The target is an antibiotic biosynthesis monooxygenase from Pseudomonadota.

Target sequence: MDEENFLKAWQDDAHFMKQQPGFISTQLHRAVGESPTYLNYAVWDTMADFRAAFSHPEFRAKLSAYPTSAVASPHLFQKVAVPGICVA

Starting minibinder sequence: MVIIVDITREGDRLRAEIYYYDENGREVRSETRTFDSVEEIEEYVRREMRRRGYEKEFILSFYADGDTPFGPDGENGDENARANFIAIIRLR

The predicted pose of the binder on its target:
């Protein structure tokens, strides 16, 4: 089904990304319940390393393996310090 | 073929930069259009895929609330800073 195909494509992507300079970690999460929603959180050593990996032609070519039902909303974040609550 | 859409807000509307890539990651077409909703963007992109005869293409919808992985050539923040990447993926 679409989930099985999605996980296969994601696995292939992740194998490639783990080999790129600056890769630190990745974790895929599935929403609880019946929602067909996933969250992927990945950490890279630098913004430049991340951009180089995401611009790589081999990575771009792997995107075609995802099911057409998949809609992704990727973002880059920096940690924000809020006094008394969290640190950057 | 892979279609990547970079979406940004323009007032009450959405600006979509749509990029079409071949199997080798080469950009073969691009266009910019304005839409009232994400649903309209998805309908447009799916129509373009059907017109071009492909059913296996992955549709990516990106919101530029911050930096996107496929954003402009310019710099976004400190290049040497740690990158925290989050993607929310829905299967429709």
């Amino acid at each position: 089904m679409d989930e099985e195909n999605f996980l296969k494509a994601w696995q292939d992507d992740a194998h490639f990304m783990k080999q790129q300079p600056g890769f630190i970690s990745t974790q895929l999460h599935r929403a609880v319940g019946e929602s067909p929603t996933y969250l992927n959180y990945a950490v890279w050593d630098t913004m430049a390393d991340f951009r180089a990996a995401f611009s790589h032609p081999e990575f771009r070519a792997k995107l075609s393996a995802y099911p057409t039902s998949a809609v992704a909303s990727p973002h880059l974040f920096q940690k924000v310090a809020v006094p008394g609550i969290c640190v950057a | 073929m892979v279609i990547i859409v970079d979406i940004t807000r323009e007032g009450d509307r959405l600006r979509a930069e749509i990029y079409y890539y071949d199997e080798n990651g080469r950009e073969v077409r691009s266009e910019t259009r304005t839409f009232d909703s994400v649903e309209e963007i998805e309908e447009y992109v799916r129509r373009e895929m059907r017109r071009r005869g492909y059913e296996k293409e992955f549709i990516l919808s990106f919101y530029a609330d911050g930096d996107t992985p496929f954003g402009p050539d310019g710099e976004n923040g400190d290049e040497n800073a740690r990158a925290n990447f989050i993607a929310i993926i829905r299967l429709r």

All structures and binding effects described here are computational predictions, not experimental measurements.

Round 1 introduces F58→D, F62→I and A83→Y into the binder. F58 lies against target L63, Y66 and A70, and F62 against target P74, while A83 pairs its backbone with target W44 and touches M47. The variant is predicted to bind more weakly and is dropped. It has no reliable pose, but placing a charge in a hydrophobic contact at 58 is one plausible cost.

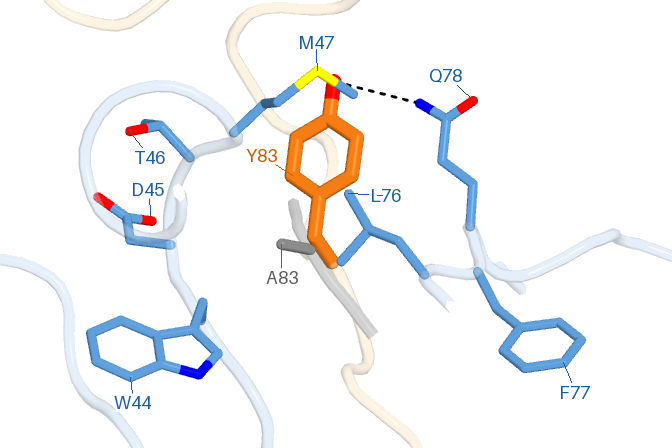
Binder A83→Y near target W44, M47 and L76, with the old side chain gray, the new one orange and target residues blue. In every panel, a dashed line is a polar contact in that particular model; a bond that most other predictions lack is treated as absent in the text.

Round 2 combines Y21→L, A81→V and A87→V. Binder Y21 hydrogen-bonds to target R60, loop residue A81 makes a backbone bond to target M47, and strand residue A87 pairs with target N40 and touches P74. Predicted affinity is essentially unchanged, and the parent stays. The placement is uncertain, so this is weak evidence that these sites tolerate the changes.

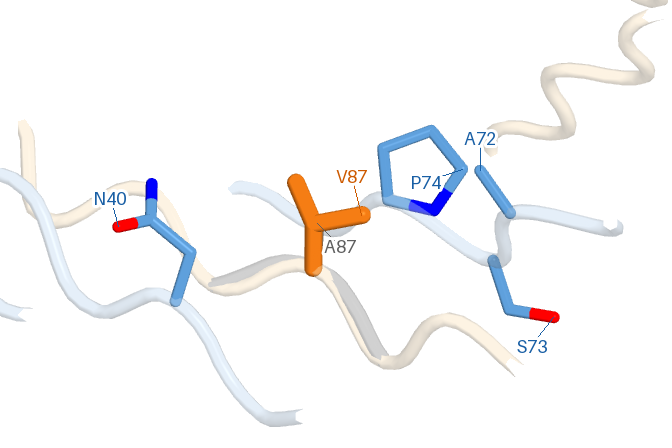
Binder A87→V beside target N40, A72, S73 and P74.

Round 3 makes F58→M and A83→N, replacing the ring against target L63, Y66 and A70 and the methyl group beside target M47. This design is less likely to bind, by the model, and is set aside. No dependable complex emerges. Methionine may fill the ring's space poorly, or asparagine may be too polar for its neighbor.

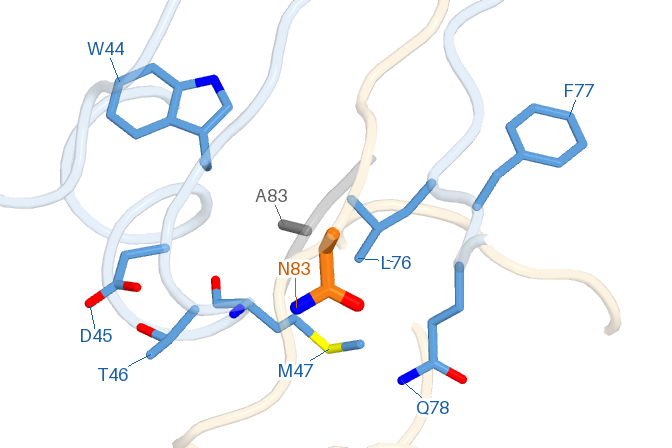
Binder A83→N near target W44, M47 and L76.

In round 4, M1→S alters the binder's N terminus, which grazes target S64, and A87→R alters the strand between target N40 and P74. Predicted affinity stays about level, so the parent is retained. Without a trustworthy pose, it is unclear how so long a side chain would be accommodated.

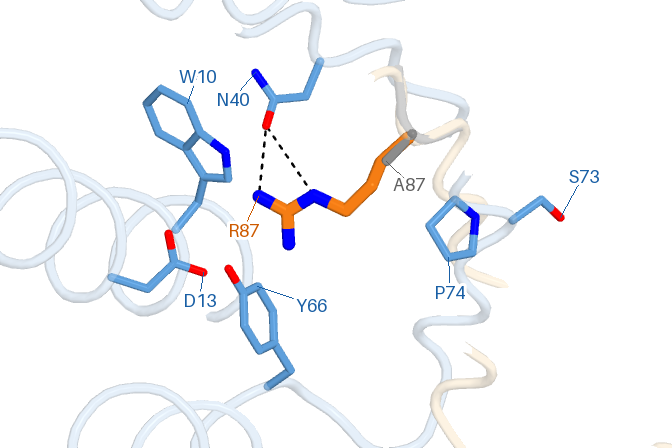
Binder A87→R with target W10, D13, N40 and P74.

Round 5 tests Y21→F, E42→Q and F62→Y. Binder Y21 bonds to target R60, helix residue E42 brushes target V71, and F62 rests on target P74. The variant is predicted to bind more tightly and becomes the parent. F21 has no persistent target contact, while Q42 and Y62 keep their predecessors' contacts. Binder D6 now forms a salt bridge with target R60, and binder F58 and L60 reach target A72 and P74, respectively. Binder V2 and Y63 lose contacts with target L63 and H75, respectively. The salt bridge may more than replace the lost hydroxyl bond, but no single mutation can be credited.

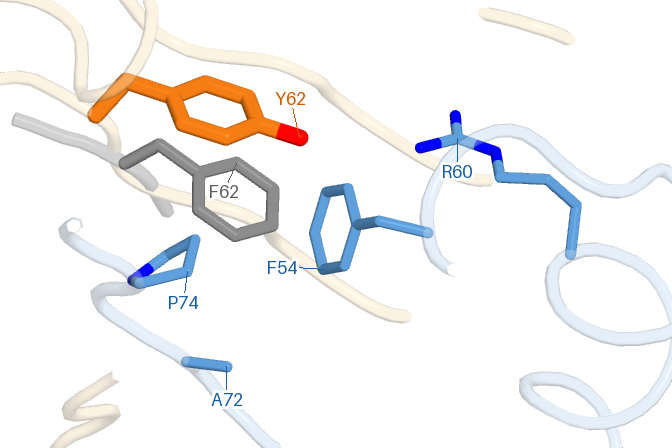
Binder F62→Y among target F54, R60, A72 and P74.

Round 6 pairs R82→E with A83→Y. Binder R82 lies along target I24 and V43 and forms a salt bridge with D45, and A83 adjoins target M47. Predicted affinity decreases sharply, and both are discarded. The pose is unresolved, but glutamate would face a like charge at target D45, and tyrosine may crowd the backbone pairing next door.

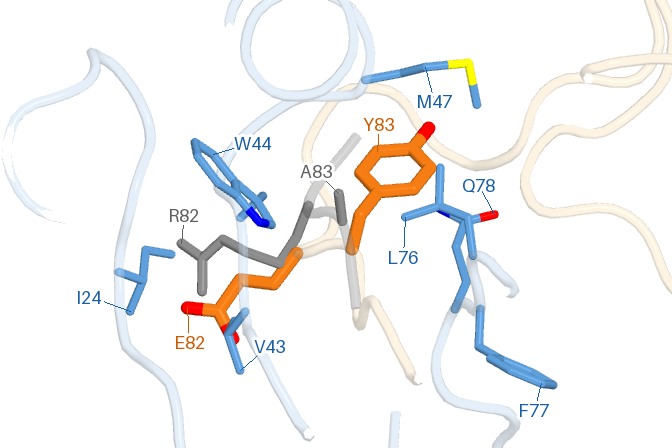
Binder R82→E and A83→Y near target I24, V43, W44 and M47.

Round 7 carries F70→A and A87→Y. The binder's loop residue F70 contacts target F54, and A87 sits against target P74. The variant is far inferior by the score and goes no further. No credible pose is available. Losing the aromatic contact is a plausible cause. Bulk at 87 is a less certain one, since valine and arginine accompanied little change.

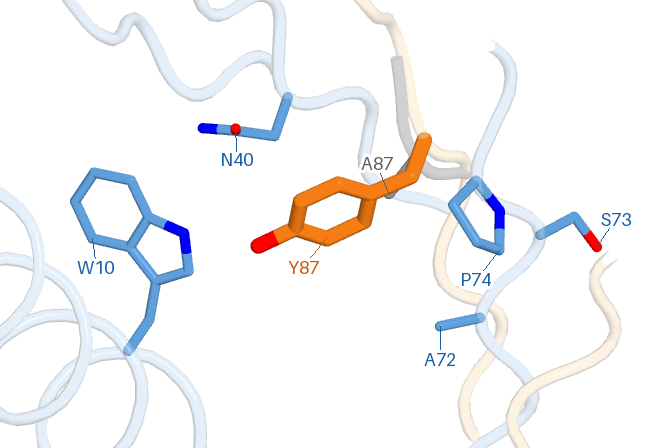
Binder A87→Y near target W10, N40 and P74.

The mutations in round 8 are E79→R, R82→Y and R90→L. Binder E79 bonds to the backbone of target M47 and A48 and forms a salt bridge with R51. Binder R82 pairs with target D45, and R90 bonds to target T37 and the backbone of V71. Predicted affinity is much lower, so the parent stands. The complex cannot be placed reliably, but the side chains behind both salt bridges are gone, and R79 could repel target R51.

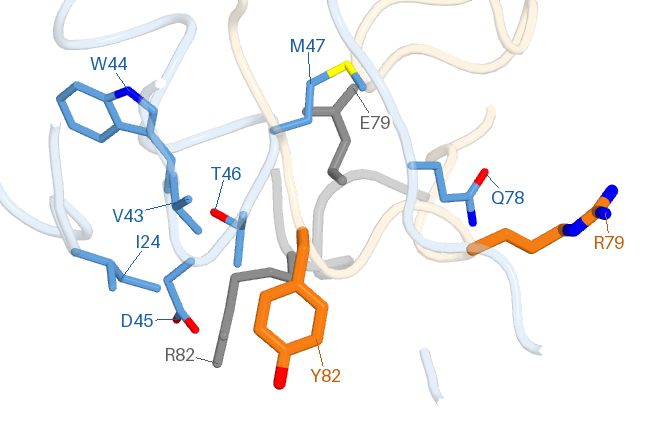
Binder E79→R and R82→Y near target V43, D45 and M47.

Round 9 applies K56→Y, S61→G and R90→Y. Binder K56 bonds to the backbone of target S64, S61 pairs with target A72, and R90 bonds to target T37 and V71. The design is much less likely to bind, by the model, and is rejected. Its pose is uncertain. Glycine may loosen a strand that must pair with the target, and the tyrosines may not reproduce the polar contacts.

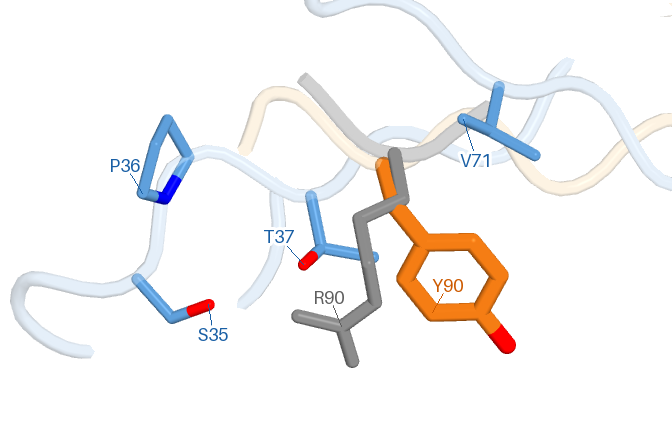
Binder R90→Y beside target S35, P36, T37 and V71.

Round 10 brings together E57→R, F58→N and R82→K. Binder E57 touches target T68 and bonds to S69, F58 covers target L63, Y66, A70 and A72, and R82 spans target I24, V43 and D45. Predicted affinity decreases, and the parent is kept. R57 only grazes target T68. N58 bonds to the backbone of target L63 and Y66 but no longer reaches A70 or A72. K82 touches target D45 without a salt bridge, and binder D6 loses its bridge to target R60. The new hydrogen bonds apparently do not repay these losses.

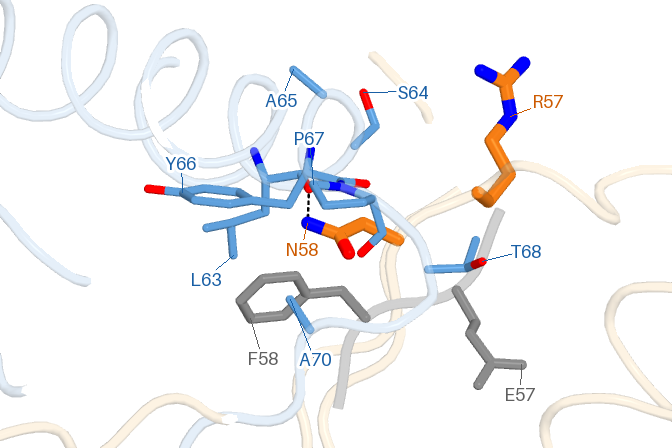
Binder E57→R and F58→N along target L63, Y66, T68 and A70.

Round 11 comprises D6→Y, L60→E and A83→W. Binder D6 pairs with target R60, L60 touches target P74, and A83 lies beside target M47. The variant is predicted to bind far more weakly and is dropped. With no firm pose, the lost salt bridge, a possibly buried charge at 60 and crowding at 83 all remain candidate causes.

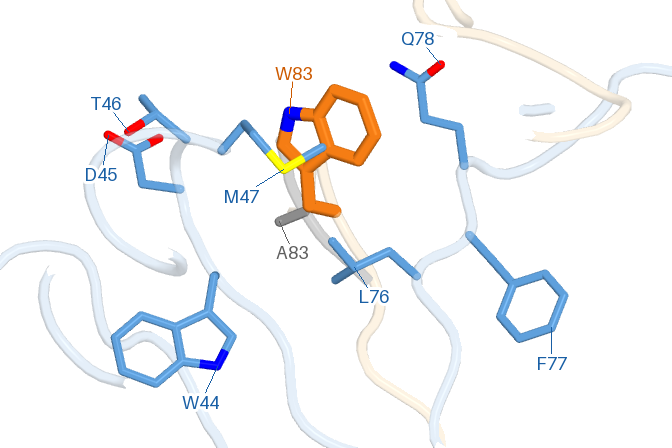
Binder A83→W near target W44, M47 and L76.

Round 12 makes K56→E, E57→R and E79→Y. Binder K56 bonds to target S64, E57 to target S69, and E79 to target M47, A48 and R51. Predicted affinity is markedly lower, and the parent remains. The placement is unreliable, but glutamate at 56 cannot donate lysine's hydrogen bond, and tyrosine at 79 cannot form a salt bridge.

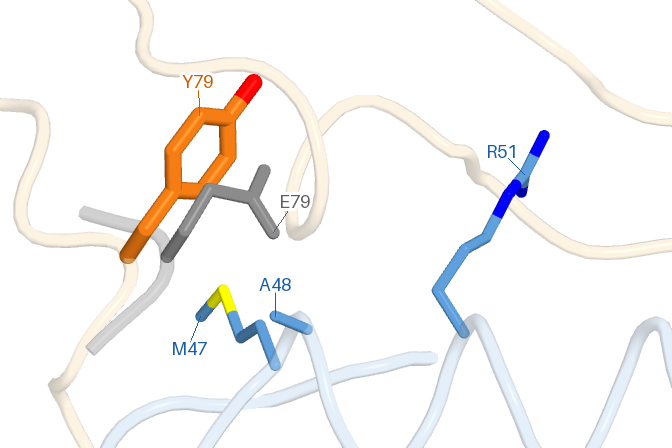
Binder E79→Y with target M47, A48 and R51.

In round 13, F58→E replaces the binder's ring over target L63, Y66, A70 and A72, and R82→E replaces the partner of target D45. The result is inferior by the score and is not kept. E58 leaves its patch and merely brushes target V71. E82 still touches target V43 but forms its salt bridge with K79. That alternative pairing seems insufficient to offset the lost packing.

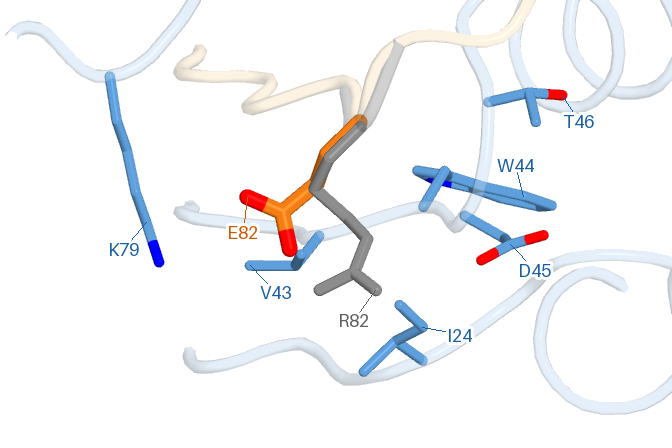
Binder R82→E with target V43, D45 and K79.

Round 14 tests D6→E, S61→W and L91→Q. Binder D6 pairs with target R60 and S61 with the backbone of target A72, while L91 lies against target F6, Y38 and A70 and makes a backbone bond to P36. Predicted affinity decreases steeply, leaving the parent in place. No convincing pose results. Tryptophan may be too bulky for the paired strand, but the mutations cannot be separated here.

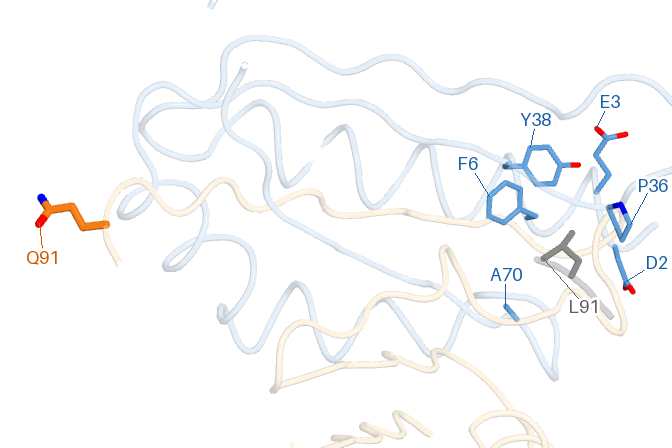
Binder L91→Q near target F6, P36, Y38 and A70, with the variant laid onto the parent's pose.

Round 15 introduces P69→V, N84→I and R92→S. Binder P69 lightly touches target R51, P74 and L76, N84 hydrogen-bonds to target Y41 and the backbone of F77, and R92 rests on target S69. The variant is less likely to bind, by the model, and is discarded. Its pose is unsettled, though isoleucine has no polar side chain with which to bond to target Y41.

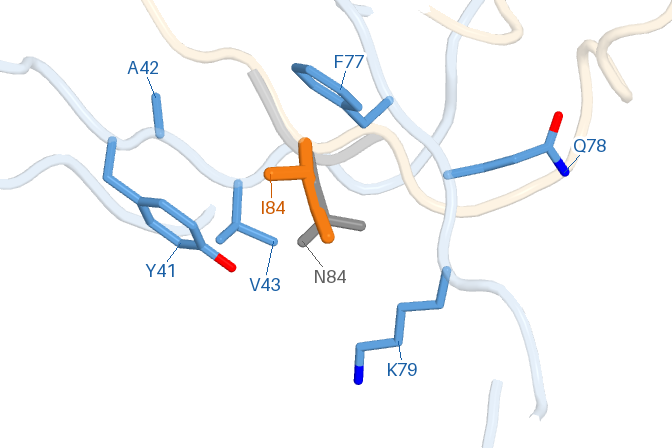
Binder N84→I near target Y41, F77 and K79.

Round 16 combines Y63→E, N84→Q and L91→Q. Binder Y63 has no lasting target contact, N84 bonds to target Y41 and F77, and L91 lies against target F6, Y38 and A70. Predicted affinity is much higher, and this design becomes the parent. E63 grazes target H75. Q84 keeps the bonds to target Y41 and the F77 backbone and extends to K79, while Q91 retains target F6 and P36. Binder E57 gains backbone bonds to target S69 and A70, and binder F70 one to target R51, although binder E79 loses its salt bridge and I89 some packing. Longer strand pairing may contribute, but the contacts do not fully explain so large a gain. L91→Q alone now seems an unlikely cause of the drop in round 14.

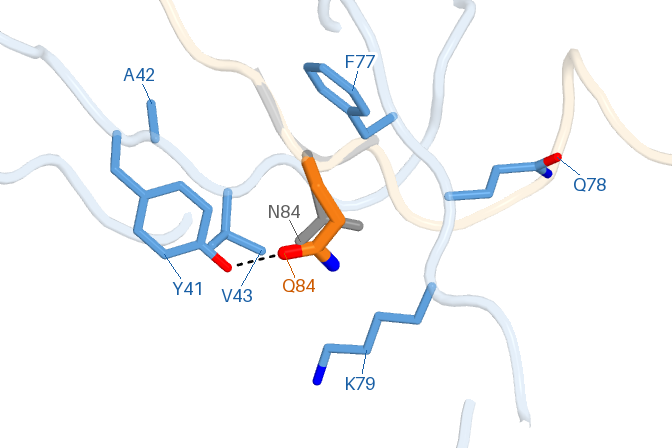
Binder N84→Q near target Y41, F77 and K79.

Round 17 pairs E57→V with A87→D. Binder E57 makes backbone bonds to target S69 and A70, and A87 pairs with target N40 and touches P74. The variant is predicted to bind much more weakly and is set aside. V57 has no steady contact, and D87 moves to target W44, F50 and L76, pairing with the backbone of H75 and F77. Binder F70 loses target F50, R51 and P74. The strand appears to slip out of register, perhaps because aspartate is poorly accommodated beside target P74.

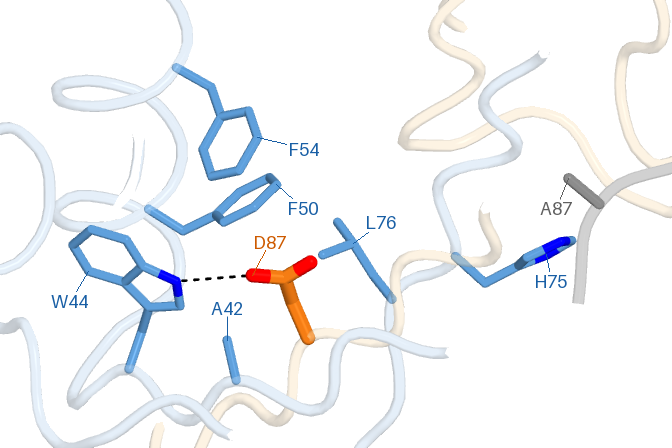
Binder A87→D near target W44, F50, H75 and L76, with the parent binder laid onto the new pose.

Round 18 pairs E57→V with S61→M. Binder E57 bonds through its backbone to target S69 and A70, as S61 does to target A72. Predicted affinity increases, and both mutations are kept. The backbone bonds persist, M61 adds packing on target V71, and binder I88 reaches target L39, while binder L60 leaves target P74. Valine's preference for strands and methionine's flexible hydrophobic reach may both help. Because V57 is compatible with a gain here, A87→D is the likelier cause of the drop in round 17.

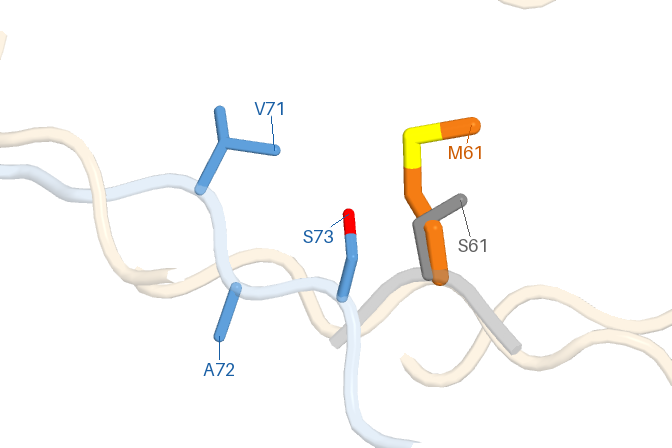
Binder S61→M beside target V71, A72 and S73.

The round 18 design is the best overall, with a confidently modelled interface and much higher predicted affinity than the start. It carries Y21→F, E42→Q, E57→V, S61→M, F62→Y, Y63→E, N84→Q and L91→Q.

Final sequence: MVIIVDITREGDRLRAEIYYFDENGREVRSETRTFDSVEEIQEYVRREMRRRGYEKVFILMYEADGDTPFGPDGENGDENARAQFIAIIRQR

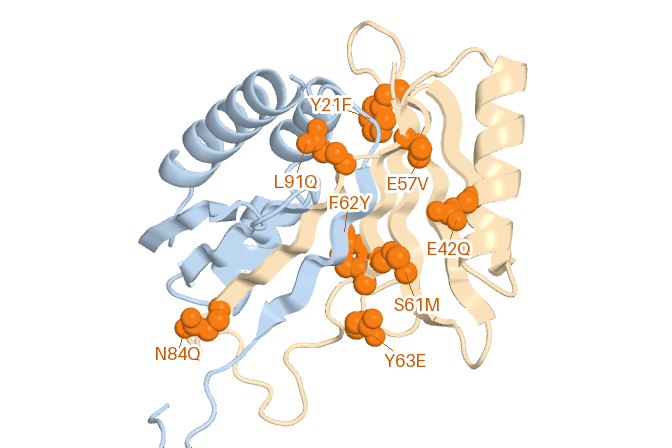
The final complex, with the target pale blue, the binder pale orange and side chains that differ from the start as orange spheres.

The predictions favor a binder that completes the target's sheet. Binder residues 83–92 pair with target P36–W44 on one side and S69–F77 on the other, and binder 57–61 also pairs with target S69–A72. Hydrophobic side chains support this pairing: binder F58 on target L63, Y66, A70 and A72, binder Y62, F70 and F85 around target F54 and P74, and binder M61 on target V71. The preferred polar partners are arginine at binder 82 for target D45, aspartate at 6 for target R60, and an amide at 84 for target Y41.

Alanine remains the safest choice at binder 83 and 87. The predictions argue against enlarging 83, placing aspartate at 87, replacing F58, F70, E79, R82 or R90, and using glycine or tryptophan at 61. Every round changes several residues at once, so these preferences are inferences from combinations.